# Shaping a minibinder for a CheX-like protein

Our target was the chemotaxis phosphatase CheX-like domain-containing protein from a Deltaproteobacteria bacterium.

Target sequence: MSAVETQDILNRILSLFTNFAKLELDSFDISEEKKIYVDSLPVLFDEVFKDGIAVRFELYLPQPVYILALISKEAIYEISDRMGVALNPDFEQVRIDENALSFTVELINLMTASVADKYARKYNRRVIYSPPKVIRHIFSPNIIQGIEIRNRMANIVSYEFNFTQPNSSLKMLLIY

Starting binder sequence: NVDYKNLTVIKFIRLTEDEAKTKTREEFKKRGEKVAEKWSKREGVRLKLTEFSVAEVQGKPFLVLILKAQ

Folding the sequences together gives this model.
């Protein structure tokens, strides 16, 4: 399965984070043509994401495509601040506020819907995908248990977005 | 284990309007080469700056760098 056209995915992600979530982007990168054994996937998880979350999706294609989105705690709260998300009174006492988490997962779901739509247009067929799987501890062994790739060797395209606050980052991995 | 022999990285760096107007091509090249060096260390593969330009993305200037594995 070839990757969805990179520019269309990029434009949707930029629209979500600059127009809808009102974030300012400091930099972003696209990395292509990497291959990795699935068991080694955590080598791609930068330390900035250690206190954040991951959200995993499966696109239901003949050869499955997975999306793994990593977002730093700093980005979760920058998004919440910009969007006026009402935080619980105890938000400073928990790892991640549940309202901030819920809003962030919805944004990532919208990003995934855009990727699924590009695959649907590319292959002229509807693409159904899984509900979001939220993974609160990204260095847990559980992060790779749901990824089923032939011969356990995956192709990776990654998108990394760095916002204006320090360590405010999002990374999306297309795994196929 | 990872295989990065064909890795391509496209990096966009936000510029201020002043930087976009006043920095020279050689200054952007030097900045791009430093970025390639940092990415090479991060990824464990030698990356070289092969192209660079200034482009507008959503009305804002960005330095665009293309880094390729050697």
């Amino acid at each position: 399965m070839s990757a969805v056209e990179t520019q269309d995915i990029l434009n949707r992600i930029l629209s979500l984070f600059t127009n809808f979530a009102k974030l300012e982007l400091d930099s972003f990168d696209i990395s292509e043509e990497k291959k990795i054994y699935v068991d080694s996937l955590p080598v791609l998880f930068d330390e900035v994401f250690k206190d954040g979350i991951a959200v995993r999706f499966e696109l239901y294609l003949p050869q499955p495509v997975y999306i793994l989105a990593l977002i730093s705690k700093e980005a979760i709260y920058e998004i919440s601040d910009r969007m006026g998300v009402a935080l619980n009174p105890d938000f400073e006492q928990v790892r991640i506020d549940e309202n901030a988490l819920s809003f962030t997962v919805e944004l990532i779901n919208l990003m995934t819907a855009s990727v699924a739509d590009k695959y649907a247009r590319k292959y002229n067929r509807r693409v159904i995908y899984s509900p979001p799987k939220v993974i609160r501890h990204i260095f847990s062994p559980n992060i790779i248990q749901g990824i089923e790739i032939r011969n356990r060797m995956a192709n990776i395209v990654s998108y990394e977005f760095n916002f204006t606050q320090p360590n405010s980052s999002l990374k999306m991995l297309l795994i196929y | 284990n990872v295989d990065y022999k064909n890795l391509t990285v496209i990096k966009f760096i936000r510029l201020t309007e002043d930087e976009a107007k006043t920095k020279t091509r050689e200054e952007f090249k030097k900045r791009g080469e430093k970025v390639a060096e940092k990415w090479s260390k991060r990824e464990g593969v030698r990356l070289k700056l092969t192209e660079f330009s200034v482009a507008e993305v959503q009305g804002k200037p960005f330095l665009v760098l293309i880094l390729k594995a050697q």

Every structure and every change in binding described here was predicted by computer, and none was measured in a laboratory.

## The paired strand and its surroundings

The first trial put valine in place of Arg14, on the binder's first strand. The arginine had rested against target Asp26, and their backbones shared a hydrogen bond. The result was a large predicted loss. The binder could no longer be placed on the target with confidence. Perhaps a short, branched side chain could not replace a long, positive one beside this acidic stretch.

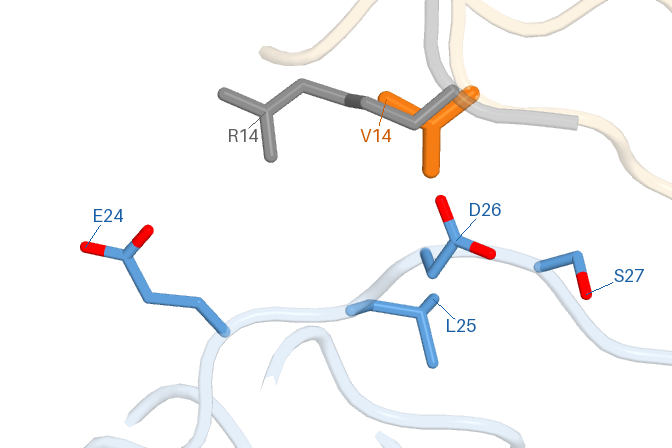
Valine in place of binder Arg14 near target Glu24 and Asp26, with the old side chain in gray, the new one in orange and target residues in blue. In every panel, a dashed line is a polar contact in that particular model; the text goes by what most predictions agree on, which may be fewer bonds.

Next came isoleucine in place of Val2, which lay against target Ile36 from the binder's opening loop. Predicted binding was about the same. The isoleucine kept that contact and also reached target Val43, but the extra hydrophobic contact apparently added little, and valine stayed.

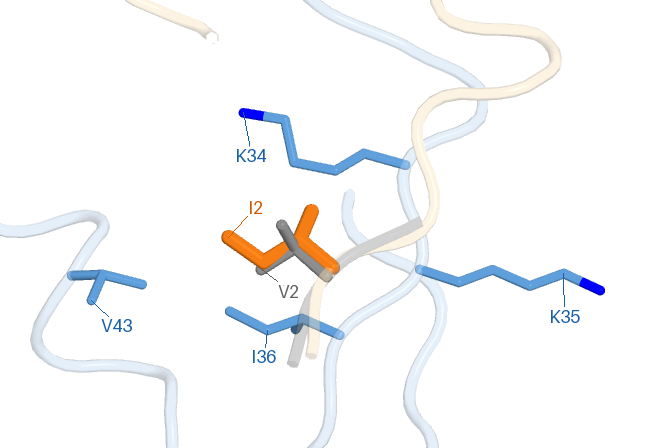
Isoleucine in place of binder Val2, with target Ile36 and Val43.

Back on the binder's first strand, we had isoleucine in place of Val9, which only grazed target Asp29, Ile30 and Ser31. This performed much like the starting design in silico and was not kept. Isoleucine merely brushed target Ile30 and Ser31, so its added carbon seemed to find little to do.

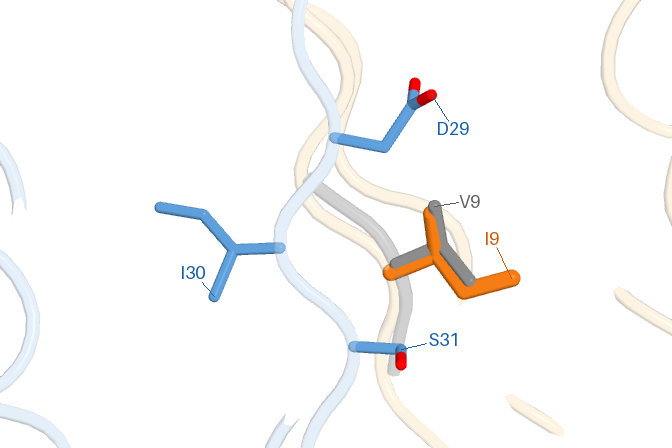
Isoleucine in place of binder Val9, with target Asp29, Ile30 and Ser31.

What about leucine in place of Phe62? From the binder's third strand, that ring had leaned on target Phe28. The swap was predicted to impair binding severely, and no reliable arrangement of the complex emerged. Leucine is hydrophobic too, so the size or flat aromatic face of phenylalanine was probably what mattered.

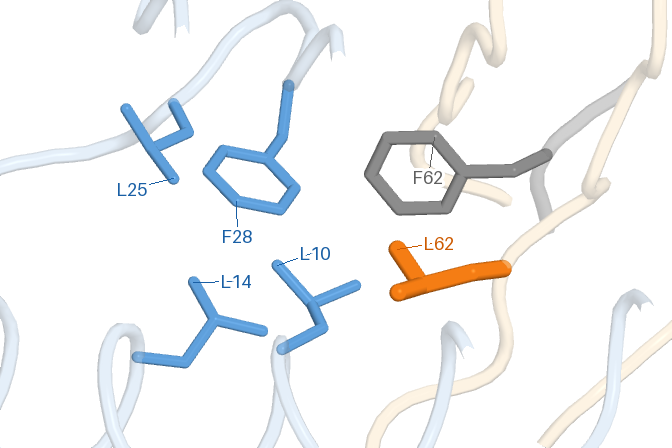
Leucine in place of binder Phe62, with target Leu10, Leu14, Leu25 and Phe28.

## The N-terminal loop

The fifth trial put serine in place of Asn6, a binder loop residue that sat against target Glu33. It underperformed in silico and was dropped. Serine only skimmed target Glu32, Glu33 and Lys34. Binder Asn1 lost its hydrogen bonds to target Tyr37 and Ser40, and binder Val2 left target Ile36. Target Glu33 now met binder Leu7 and lay near the like charge of binder Glu43. The smaller side chain may have let the loop settle less favorably.

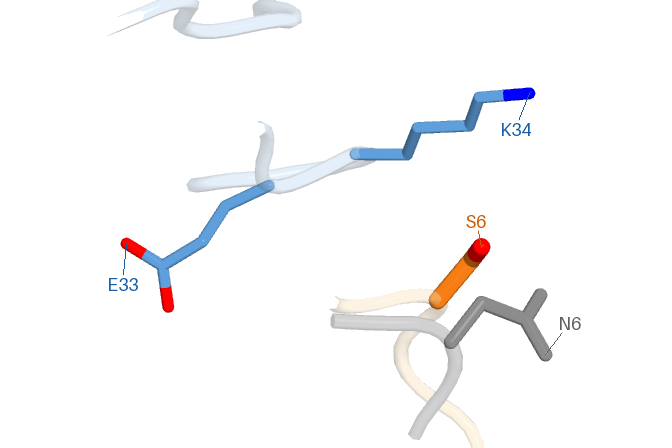
Serine in place of binder Asn6, with target Glu33 and Lys34.

At the same binder position, against target Glu33, came histidine in place of Asn6. Predicted binding hardly moved, and asparagine remained. Histidine made only glancing contact with target Glu32 and Glu33, and binder Asn1 lost its bond to target Ser40. Neither that bond nor close contact with Glu33 therefore seemed essential.

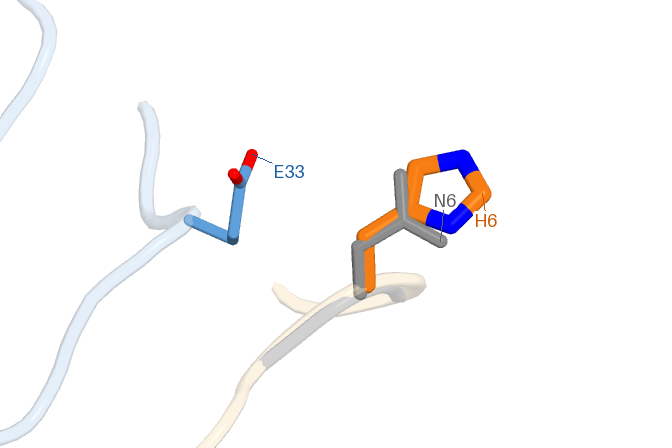
Histidine in place of binder Asn6, with target Glu33.

At the binder's tip, we then had histidine in place of Asn1. The asparagine had lain against target Tyr37, while its backbone formed hydrogen bonds with that residue's backbone and with target Ser40. The swap was neutral in silico and was set aside. Both bonds survived, the packing against Tyr37 went, and binder Gln58 picked up target Leu14. Plausibly the backbone mattered more here than the side chain.

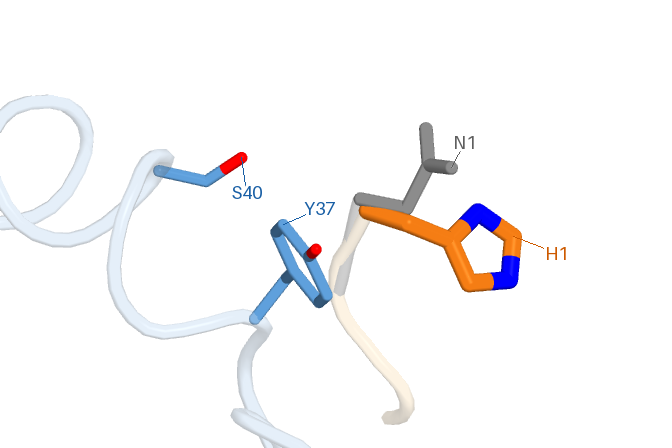
Histidine in place of binder Asn1, with target Tyr37 and Ser40.

Further along the binder's loop came tyrosine in place of Leu7, which had nestled against target Lys34. There was no clear predicted gain or loss, so leucine stayed. Tyrosine touched target Ser31 as well as Lys34, and that lysine gained contact with binder Val2 and a salt bridge with binder Glu43. Binder Asn1, however, lost its hydrogen bonds to target Tyr37 and Ser40, so the changes may have canceled out.

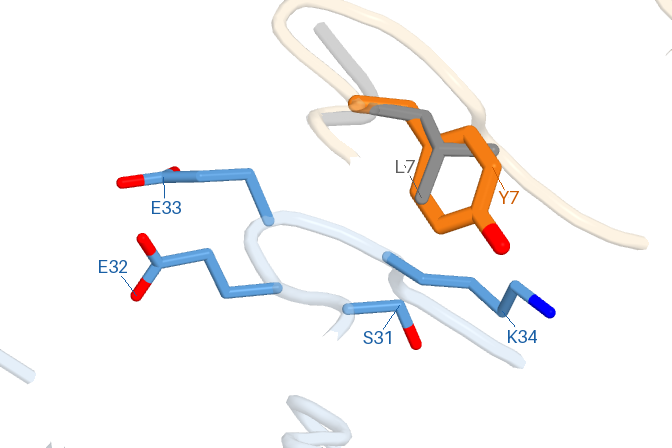
Tyrosine in place of binder Leu7, with target Ser31 through Lys34.

## Facing the target's acidic residues

On the binder's second helix, the next trial put glutamate in place of Arg42. The arginine had formed salt bridges with target Asp46 and Glu160, although it also sat near the positive target Lys171. Reversing the charge was predicted to destabilize the complex. Glutamate found no lasting partner, and binder Asn1 lost its bond to target Ser40. The acidic pair probably counted for more than the nearby lysine.

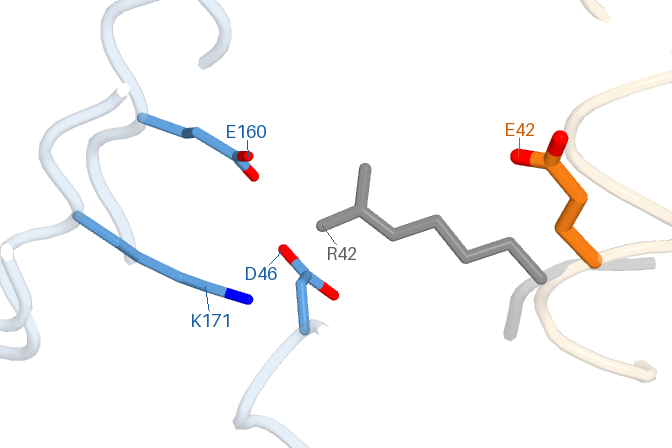
Glutamate in place of binder Arg42, with target Asp46, Glu160 and Lys171.

Still on the starting binder, we had arginine in place of Lys11, a first-strand residue that lay along target Asp29 and formed a salt bridge with it. This was predicted to improve binding, and it became the best design so far. Arginine kept both interactions, and binder Gln58 gained contact with target Leu14. That contact had also appeared in a neutral trial, so a likelier reason was that arginine's broad charged group suited the aspartate better.

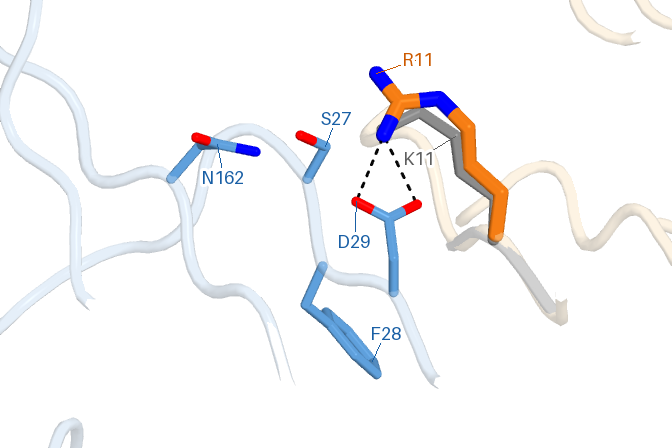
Arginine in place of binder Lys11, with target Ser27, Phe28, Asp29 and Asn162.

With Arg11 carried forward, the binder received aspartate in place of Asn6, which now only brushed target Glu32 and Glu33. It roughly matched the best design so far in silico and was not adopted. Aspartate settled against target Glu33, and binder Arg14 gained a hydrogen bond to the backbone of target Leu25. Its resemblance to asparagine in shape may have mattered more than its charge.

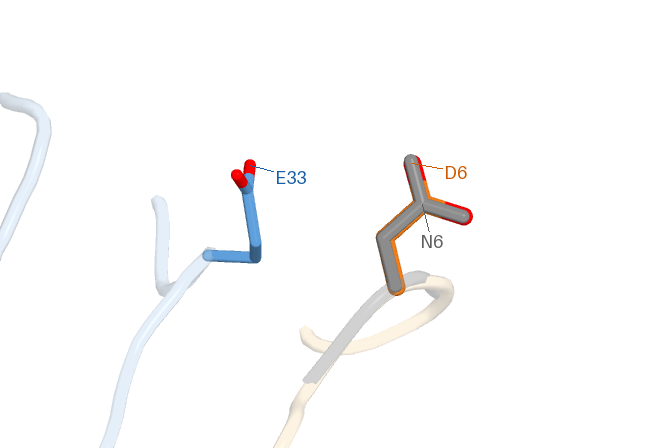
Aspartate in place of binder Asn6, with target Glu33.

Then came tyrosine in place of Arg14, the binder residue that met target Asp26 through both packing and a backbone hydrogen bond. The design underperformed by a wide margin in silico. The backbone bond held, but the packing went, as did the bond between binder Asn1 and target Tyr37. Together with the valine trial, this suggested a need for arginine's charge or flexible reach, which bulk alone could not meet.

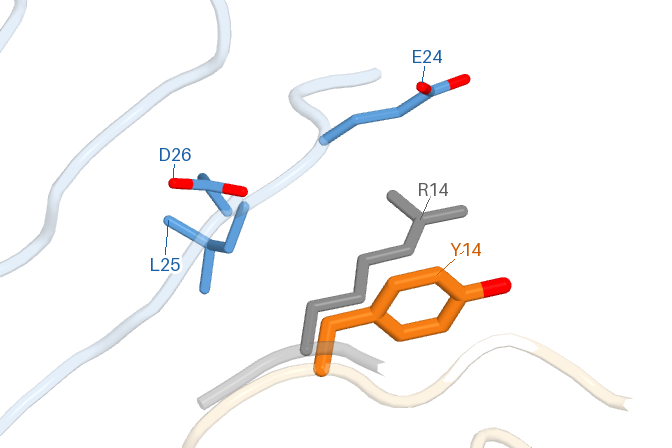
Tyrosine in place of binder Arg14, with target Glu24, Leu25 and Asp26.

## Along the loop and first strand

The following trial put glycine in place of Asn6, removing the binder side chain at the fringe of target Glu32 and Glu33. A predicted loss followed, and the swap was discarded. Those faint contacts persisted, and binder Glu43 even gained a salt bridge with target Lys34, so the contacts did not explain the result. Glycine may have made the loop too flexible.

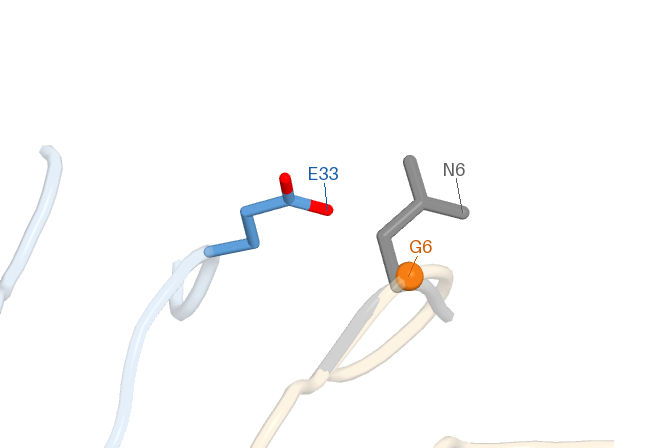
Glycine in place of binder Asn6, with target Glu33.

On the binder's first strand came glutamine in place of Ile13, which had only light contact with target Asp26 and Ser27. It outperformed the best design so far in silico and took over that role. Glutamine touched the same residues just as lightly, while distant binder Asp3 gained contact with target Met153. The local contacts offered no explanation, though a polar side chain may have suited these polar neighbors better.

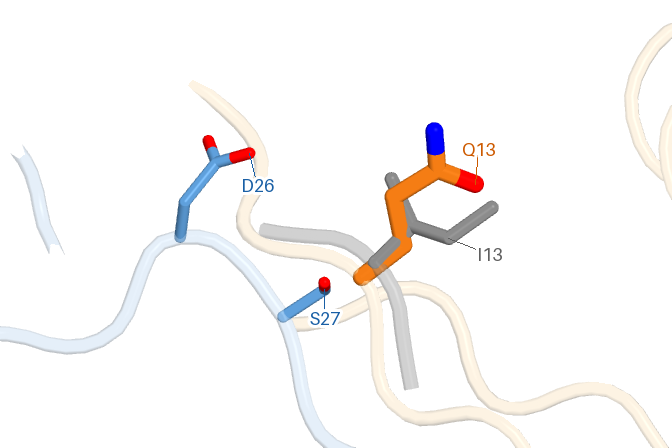
Glutamine in place of binder Ile13, with target Asp26 and Ser27.

With both Arg11 and Gln13 in the binder, glycine in place of Asn6 was tried again, the asparagine still just grazing target Glu32 and Glu33. The swap was predicted to impair binding. Glycine kept those slight contacts, but binder Asn1 lost its bond to target Ser40, and binder Asp3 left target Met153. Across this position, the small residues glycine and serine brought predicted losses while histidine and aspartate did not, suggesting that a larger side chain helped hold the loop's shape.

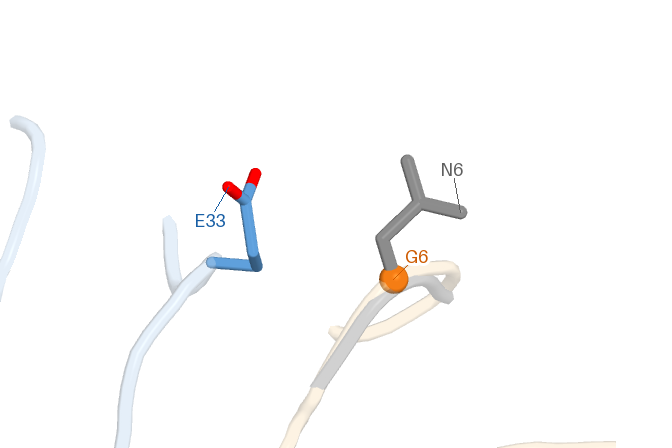
Glycine in place of binder Asn6, shown beside target Glu33.

Histidine in place of Asn1 also returned, with the binder's asparagine still against target Tyr37 and bonded through its backbone to target Tyr37 and Ser40. Predicted binding was essentially unchanged, and asparagine stayed. Histidine preserved all of those contacts, again consistent with a position that worked mainly through its backbone.

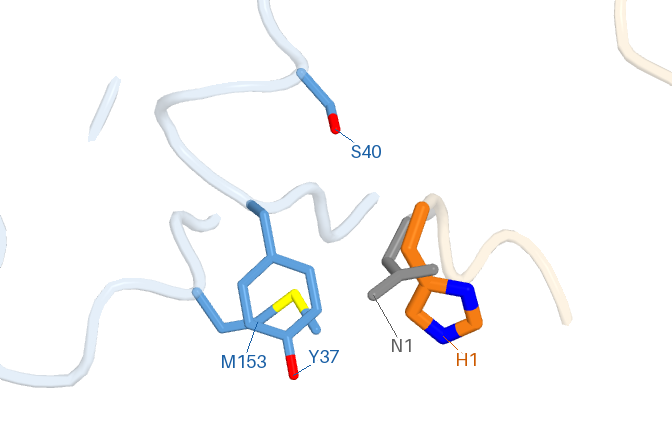
Histidine in place of binder Asn1, with target Tyr37, Ser40 and Met153.

## The whole interface

The best design overall carried arginine in place of Lys11 and glutamine in place of Ile13. Together they gave a large predicted gain over the start, with a confidently modelled interface.

Final binder sequence: NVDYKNLTVIRFQRLTEDEAKTKTREEFKKRGEKVAEKWSKREGVRLKLTEFSVAEVQGKPFLVLILKAQ

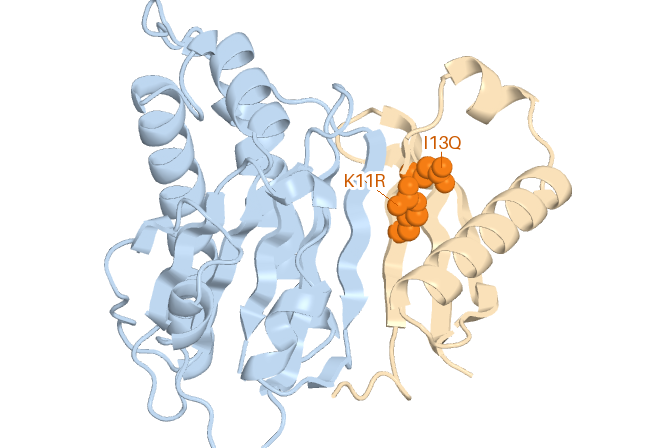
The final complex, with the target in pale blue, the binder in pale orange and the changed side chains, Arg11 and Gln13, as orange spheres.

So what did this target want? The predictions favored a binder strand paired with the target's own, with backbone hydrogen bonds from binder Thr8, Ile10, Phe12 and Arg14 to target Glu32, Ile30, Phe28 and Asp26, respectively. They favored arginines facing acidic residues: binder Arg11 at target Asp29, finally also bonded to target Ser27; binder Arg14 at target Asp26; and binder Arg42 at target Asp46 and Glu160. They also favored aromatic packing on target Phe28, supplied by binder Phe62 alongside the untested Phe12, and polar glutamine over isoleucine at binder position 13.

Extra bulk at binder positions 1, 2, 7 and 9 brought no predicted benefit. The binder changes that the predictions argued against were valine or tyrosine at 14, leucine at 62, a negative charge at 42, and a very small residue at 6.